Changing a minibinder against an Embleya anti-sigma factor antagonist

The target is an anti-sigma factor antagonist from Embleya, possibly a single domain of the full protein.

Target sequence: MSSRRPHTRRPAPAATARRPGRRHRETATHLRVRVTPYGDRLLVRVSGEIDIDSAPLLRSALDTALDHGAPRVDVDMRGVTFCDSTALHVLLRARTKAAQSRVGLALAPGDRVRRILAITNTAHLFAPLAVPLRP

The site on the target combines loop residues, including the acidic E49, D51, D53 and D84 and the hydrophobic I52 and F82, with helical residues, including S85, L88, R112, R115, I116, I119 and T120. A 67-residue minibinder faces it with its second and third helices.

Starting binder: PPISSITPETLRELYRKMGDPYKAYAYILRFIKRRRDGASPEEVEEAINLVYRVFKEIFEEYRRENA

Modelled complex:
């Protein structure tokens, strides 16, 4: 219930050798991005929460995927459980970069991201990712 | 302030103060996120839906004024 320990959760600290243990950073970011090859493309799976604190992680992961050399990057955001308009800014930037790099970009937004795209009238800017199965 | 303080009037006031519907929408969703532990799931859902409905109108107005 009470998950409020001032910016809670683990790993801040730095619980593992790879994490420096900065509590604020660890407790403020609940976003996970996984990139896996799938055929001749990359699948970027996004889960958790997107806000001003986590958006740089998503931006960096998308930049890396778009620079990888695959002809297409598919972004599956159905695992996003919270987002605000910062998600749109990251996605619009990725769209511009994909176009400049001549990389195909397709998106399965999920419920949370779809609301942002609908309210801002930007859904038509993103090619739909056909999602025949789940991870 | 609790999530129950969110009303159409306070949302319009927030937008007016910030002058940017993208920033205002991001702000209020973060406000809800930070306070959801102190509210029932139903209250949280109602607040998110109210914010969506009001900001749908705000974004439509913004687009007309800046088209």
């Amino acid at each position: 219930m009470s998950s409020r320990r001032p910016h809670t959760r683990r790993p801040a600290p730095a619980a593992t050798a790879r994490r420096p243990g900065r509590r604020h950073r660890e407790t403020a970011t609940h976003l996970r991005v996984r990139v896996t090859p799938y055929g001749d493309r990359l699948l970027v799976r996004v889960s958790g929460e997107i806000d001003i604190d986590s958006a740089p992680l998503l931006r960096s992961a998308l930049d890396t995927a778009l620079d990888h050399g695959a002809p297409r990057v598919d972004v599956d955001m159905r695992g996003v459980t919270f987002c605000d308009s910062t998600a749109l800014h990251v996605l619009l930037r990725a769209r511009t970069k994909a176009a400049q790099s001549r990389v195909g970009l397709a998106l399965a937004p999920g419920d949370r991201v779809r609301r942002i795209l609908a309210i801002t009238n930007t859904a038509h800017l993103f090619a739909p990712l056909a999602v025949p199965l789940r991870p | 302030p609790p999530i129950s303080s969110i009303t159409p009037e306070t949302l319009r006031e927030l937008y007016r103060k910030m002058g940017d519907p993208y920033k205002a929408y991001a702000y209020i969703l973060r406000f809800i996120k930070r306070r959801r532990d102190g509210a029932s799931p139903e209250e949280v859902e109602e607040a998110i839906n109210l914010v969506y409905r009001v900001f749908k109108e705000i974004f439509e107005e913004y687009r007309r004024e800046n088209a």

Every structure and every verdict on binding here comes from computation, and none from experiment. Each round makes a change in the binder and compares it with the parent sequence, the best design up to that point.

Round 1. F59, in the binder's third helix, rests against target I119 and T120. What does F59->M do?

Result: The variant ranks lower, so F59 stays. Methionine keeps the contact with I119 but loses T120, which suggests that a flexible chain covers this patch less well than a broad ring.

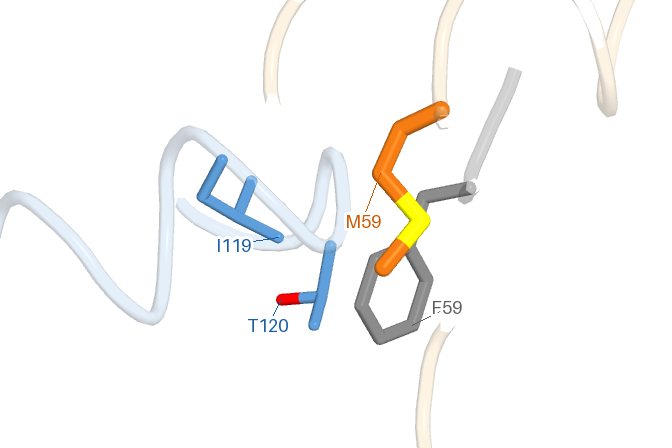
F59->M beside target I119 and T120, with the old side chain gray, the new one orange and target residues blue. Each close-up shows one of several predicted models, with close polar atoms joined by dashes; the description keeps to bonds found in a majority of the models.

Round 2. K56, also in the third helix, only grazes target I119. How does K56->W fare?

Result: It is predicted to be very harmful and is dropped. The binder can no longer be placed reliably on the target. The bulky indole may not fit here, though no dependable structure confirms this.

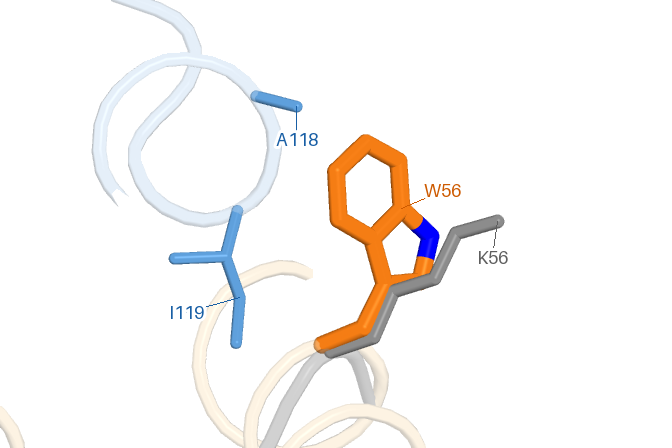
K56->W near target A118 and I119, with the variant laid onto the earlier design's pose.

Round 3. Late in the third helix, R63 hydrogen-bonds to the backbone of target I119 and lies against N121. What follows from R63->Y?

Result: Predicted binding is much weaker, and R63 is retained. The variant's docking is uncertain. A rigid tyrosine probably cannot mimic the way arginine reaches out to donate a hydrogen bond to the backbone.

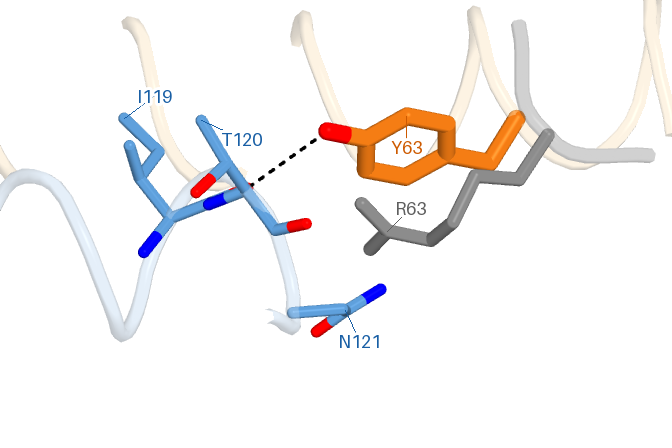
R63->Y with target I119, T120 and N121.

Round 4. I48, in the third helix, makes only glancing contact with target R112 and R115. What is the effect of I48->Y?

Result: This change is predicted to be helpful, and Y48 enters the parent sequence. The tyrosine settles against target F82, probably giving that aromatic ring a partner that isoleucine could not supply.

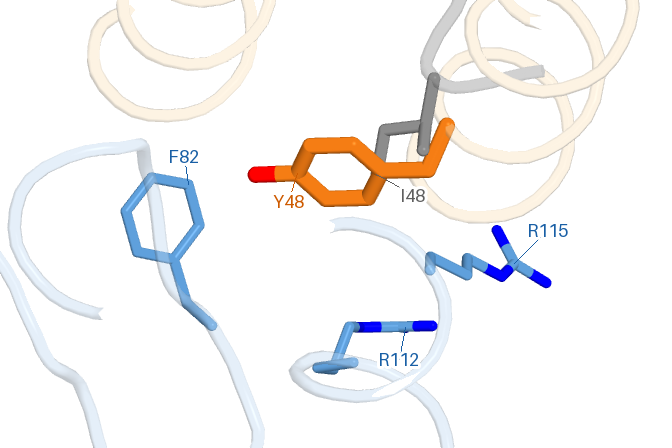
I48->Y among target F82, R112 and R115.

Round 5. The binder's K56 just brushes target I119. What happens with K56->A?

Result: The change is predicted to be harmless but brings no gain, so lysine stays. Alanine sits against I119. Lysine's charge seems dispensable, and the earlier trouble with tryptophan more likely came from its bulk.

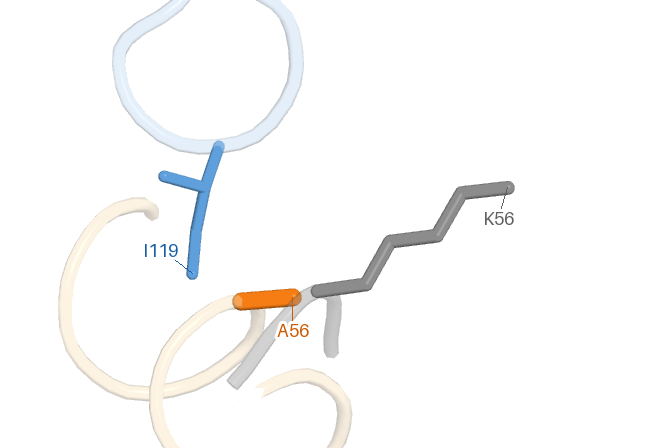
K56->A next to target I119.

Round 6. R63 still meets the backbone of target I119 and touches N121. How does R63->D compare?

Result: It ranks far lower and is discarded. As with tyrosine, no trustworthy binding arrangement emerges. Aspartate is short and negative, and both substitutions point to a need for a long hydrogen-bond donor.

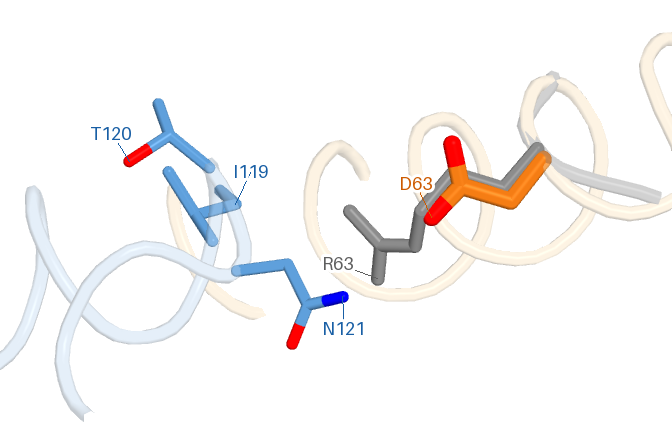
R63->D near target I119, T120 and N121, with the variant superimposed on the earlier design's pose.

Round 7. N49, in the binder's third helix, hydrogen-bonds to target R115. What does N49->D do?

Result: The ranking is essentially unchanged, and the parent sequence keeps N49. Aspartate turns the hydrogen bond into a salt bridge. The added attraction may be offset by the cost of pulling charged groups out of water.

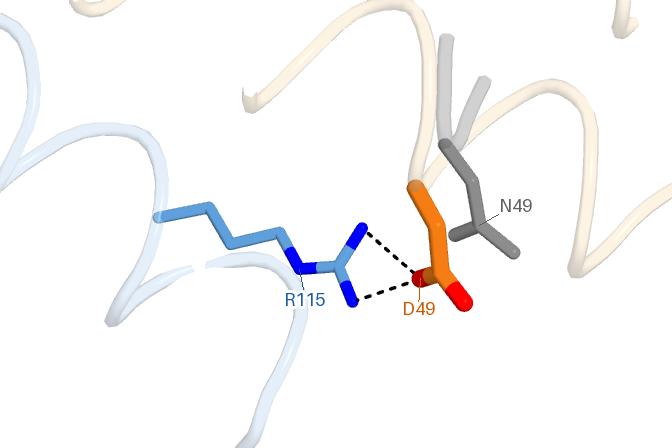
N49->D facing target R115.

Round 8. The binder's Y48 leans on target F82. What comes of Y48->V?

Result: The variant is predicted to bind more weakly, so tyrosine remains. Valine still touches F82, but its small, branched side chain presumably offers less surface than the ring.

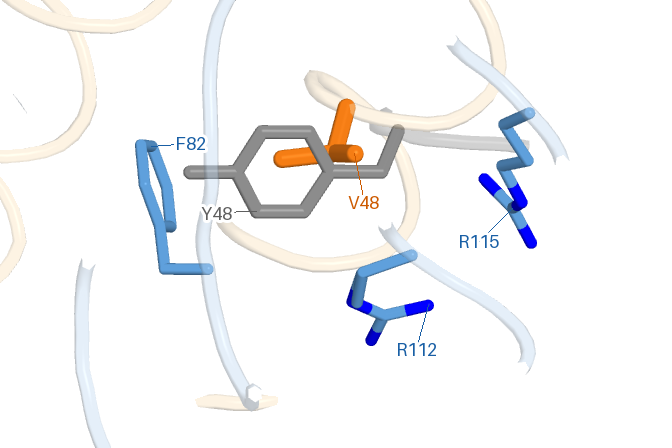
Y48->V with target F82, R112 and R115.

Round 9. R36, in the binder's second helix, forms a salt bridge with target E49. How does R36->H fare?

Result: The change is predicted to diminish binding sharply and is not kept. Histidine makes no lasting contact with the target. Being shorter and mostly uncharged, it is probably unable to pair with E49.

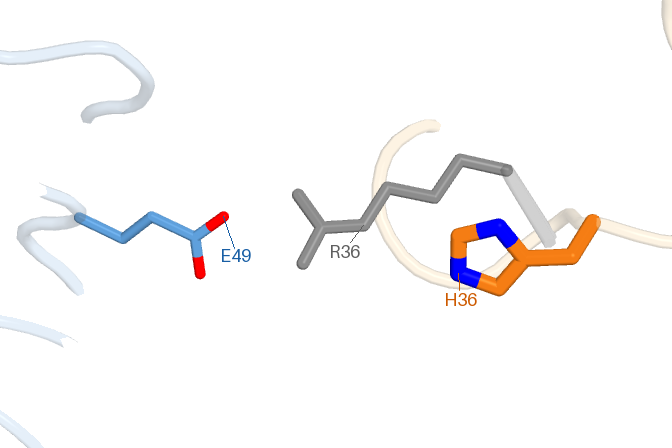
R36->H near target E49.

Round 10. K33, in the second helix, forms salt bridges with target E49 and D51 and lies along F82. What is the effect of K33->A?

Result: This variant ranks far below the parent sequence, which keeps K33. The modelled complex becomes unreliable. Alanine removes both the charge and most of the hydrocarbon stem, so either loss, or both, could be responsible.

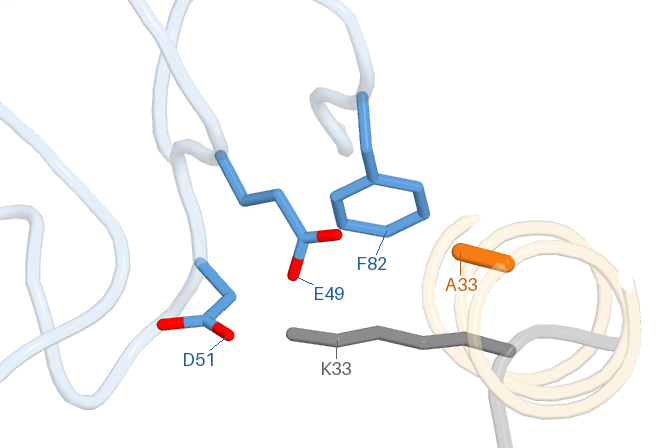
K33->A with target E49, D51 and F82.

Round 11. The binder's R36 pairs with target E49. What happens with R36->Q?

Result: Predicted binding is weaker, and arginine stays. Glutamine finds no stable partner, and binder K33 loses its salt bridge to target D51. Elsewhere, binder E45 gains a salt bridge to target R115 and binder Y52 meets target A118, which may explain why the drop is smaller than with histidine. Both results suggest that position 36 needs reach and positive charge.

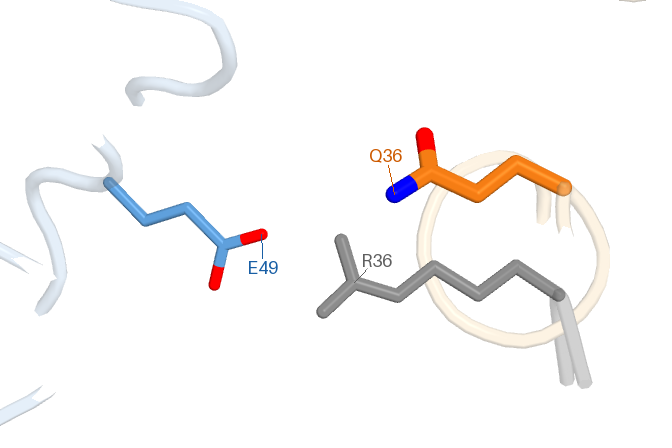
R36->Q beside target E49.

Round 12. Y48 in the binder rests against target F82. How does Y48->H compare?

Result: The change is predicted to be harmful and is set aside. Histidine contacts target R112 in place of F82. Together with the isoleucine and valine results, this suggests that F82 is best served by a large aromatic side chain.

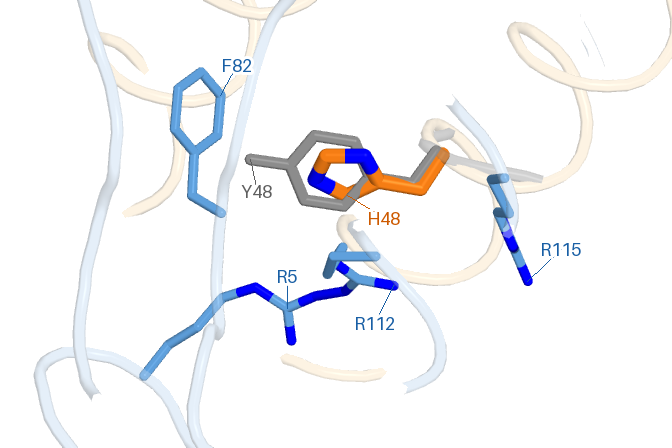
Y48->H near target F82, R112 and R115, with the old binder laid onto the new pose.

Round 13. In the current parent sequence, L29 of the second helix touches target F82. What does L29->M do?

Result: It is predicted to boost binding greatly, and M29 is carried forward. Methionine touches both F82 and D84 of the target. Binder Y25 also comes against D84, and binder R30 gains a salt bridge with target D53. The longer, unbranched chain may let the whole helix seat better on these loops.

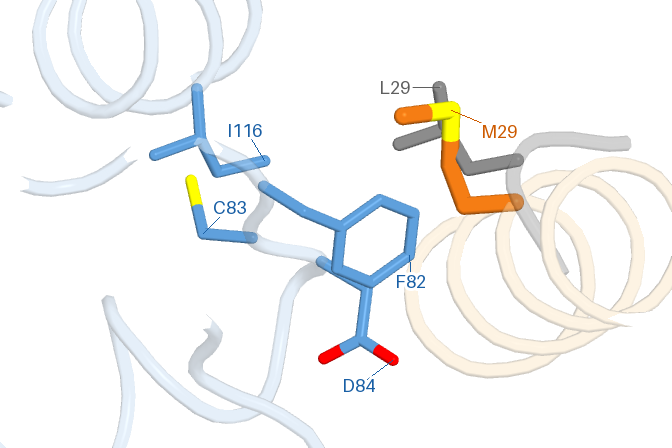
L29->M among target F82, C83, D84 and I116.

Round 14. With Y48 and M29 now in place, the binder's F59 still covers target I119 and T120. What does F59->M do in this setting?

Result: The variant ranks far lower, and phenylalanine stays. Methionine again holds only I119. This time binder Y22 also loses its backbone hydrogen bond to target S85, and binder Y25 and A26 leave target D84. The ring thus seems to help position the neighboring helix too.

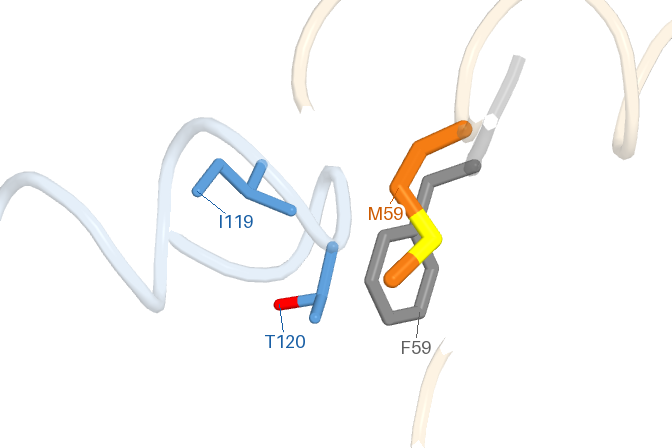
F59->M beside target I119 and T120.

Round 15. E45, in the binder's third helix, now forms a salt bridge with target R112. What follows from E45->L?

Result: The variant is predicted to bind much more weakly and is dropped. Leucine has no persistent contact with the target. The likely cause is the lost charge pair, which a hydrocarbon side chain cannot replace.

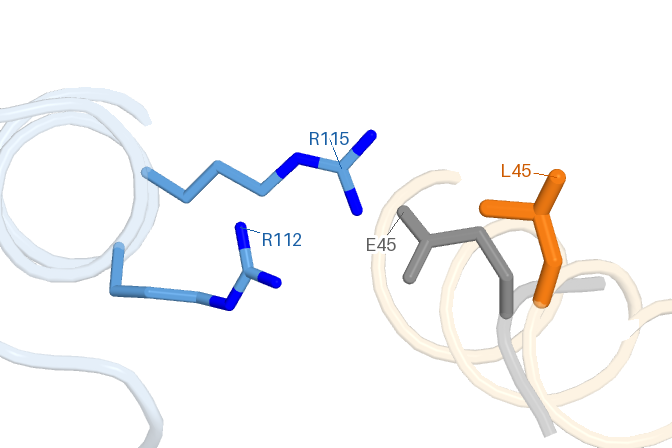
E45->L near target R112 and R115.

Round 16. A26, in the second helix, sits against target D84. How does A26->R fare?

Result: It ranks about level with the parent sequence, so alanine remains. Arginine touches D84 without forming a salt bridge. There appears to be room for a long side chain, but a nearby opposite charge brings no automatic benefit.

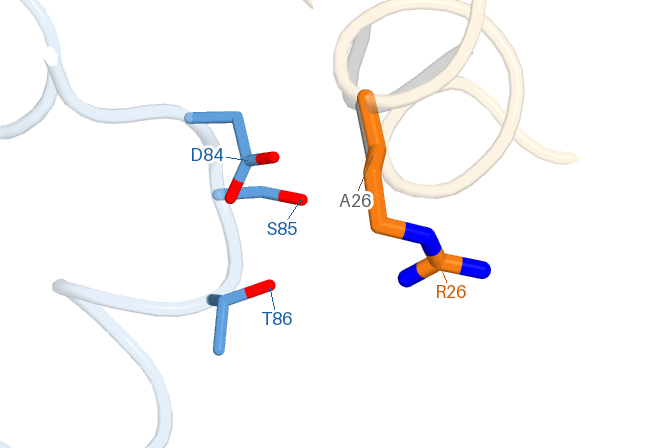
A26->R with target D84, S85 and T86.

Round 17. The binder's E45 remains paired with target R112. What is the effect of E45->V?

Result: The change is predicted to be very harmful, and glutamate is retained. Like leucine, valine fails to engage the target consistently. Their shared lack of negative charge is the simplest explanation, though valine also suits helices poorly.

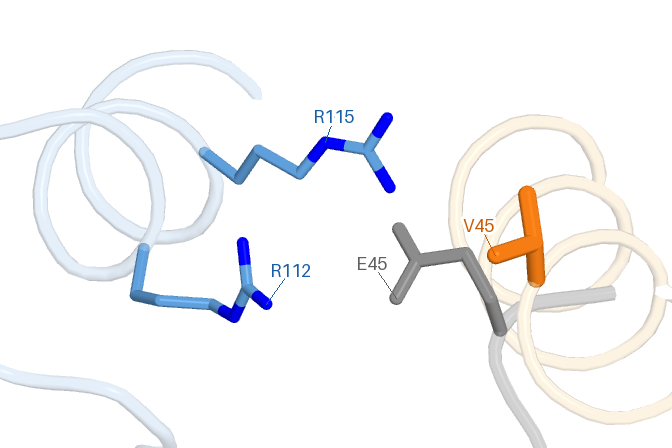
E45->V near target R112 and R115.

Round 18. The binder's M29 lies against target F82 and D84. What comes of M29->Q?

Result: Predicted binding falls steeply, so methionine stays. Glutamine keeps F82 and hydrogen-bonds to the backbone of target C83, while binder R30 gains a salt bridge with target D84. However, positions 25, 26 and 29 of the binder all lose their packing with D84, and binder Y22 loses its backbone hydrogen bond to target S85. The new polar contacts apparently cannot make up for the close fit of a nonpolar chain of similar length.

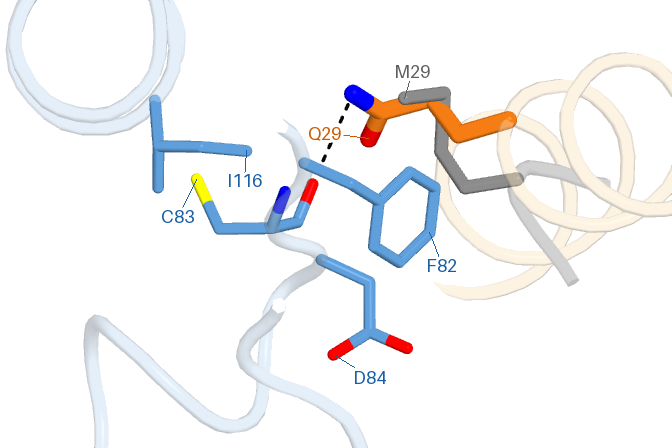
M29->Q among target F82, C83, D84 and I116.

Round 19. Y25, in the second helix, touches target D84, S85, I116 and I119. What does Y25->F do?

Result: The variant is predicted to bind more tightly and becomes the parent sequence. Phenylalanine keeps the same neighbors. Binder K56 now rests against target I119, while binder R63 gives up its hydrogen bond to that residue's backbone and bonds to the backbone of target T120. These contacts do not clearly explain the gain, but the tyrosine hydroxyl may have been costly to bury beside the isoleucines.

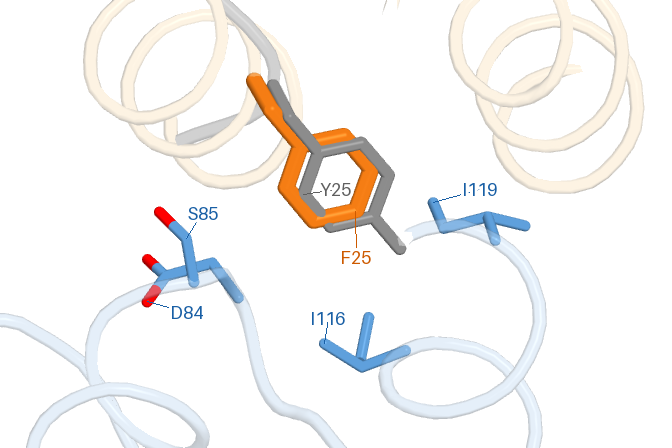
Y25->F with target D84, S85, I116 and I119.

The best design overall carries Y25->F/L29->M/I48->Y. It ranks far higher than the starting binder, and its interface is predicted with confidence.

Final binder: PPISSITPETLRELYRKMGDPYKAFAYIMRFIKRRRDGASPEEVEEAYNLVYRVFKEIFEEYRRENA

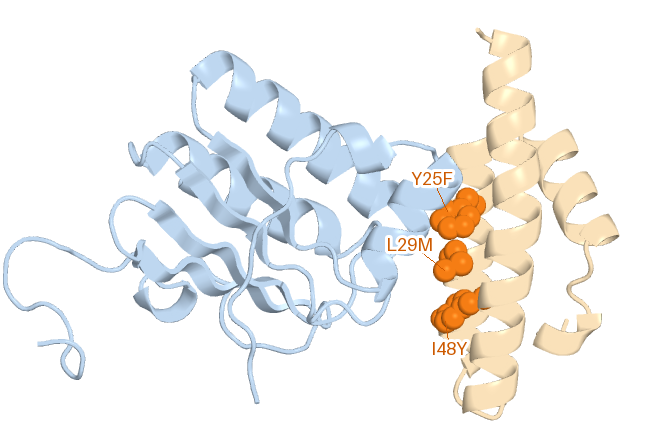
The whole final complex, with the target pale blue, the binder pale orange and the side chains that differ from the start as orange spheres.

For this target, the predictions favor a nonpolar center bordered by matched charges. In the center, they favor phenylalanine at binder position 25 against target I116 and I119, methionine at 29 against F82 and D84, tyrosine at 48 against F82, and phenylalanine at 59 over I119 and T120. Binder Y22, R30 and Y52 also contribute contacts, but were never varied.

Around that center, the predictions favor long, positive side chains: binder K33 and R36 for the target's acidic loop at E49 and D51, and binder R63 for the backbone near I119 and T120. They also favor glutamate at binder position 45, opposite target R112. There is more freedom at binder position 26 (alanine or arginine), 49 (asparagine or aspartate) and 56 (lysine or alanine).

The predictions argue against tryptophan at 56, glutamine at 29, smaller side chains at 48 or 59, and giving up the charge at 33, 36, 45 or 63. An added hydrogen bond or salt bridge is not in itself a predicted gain, especially when the central packing is disturbed.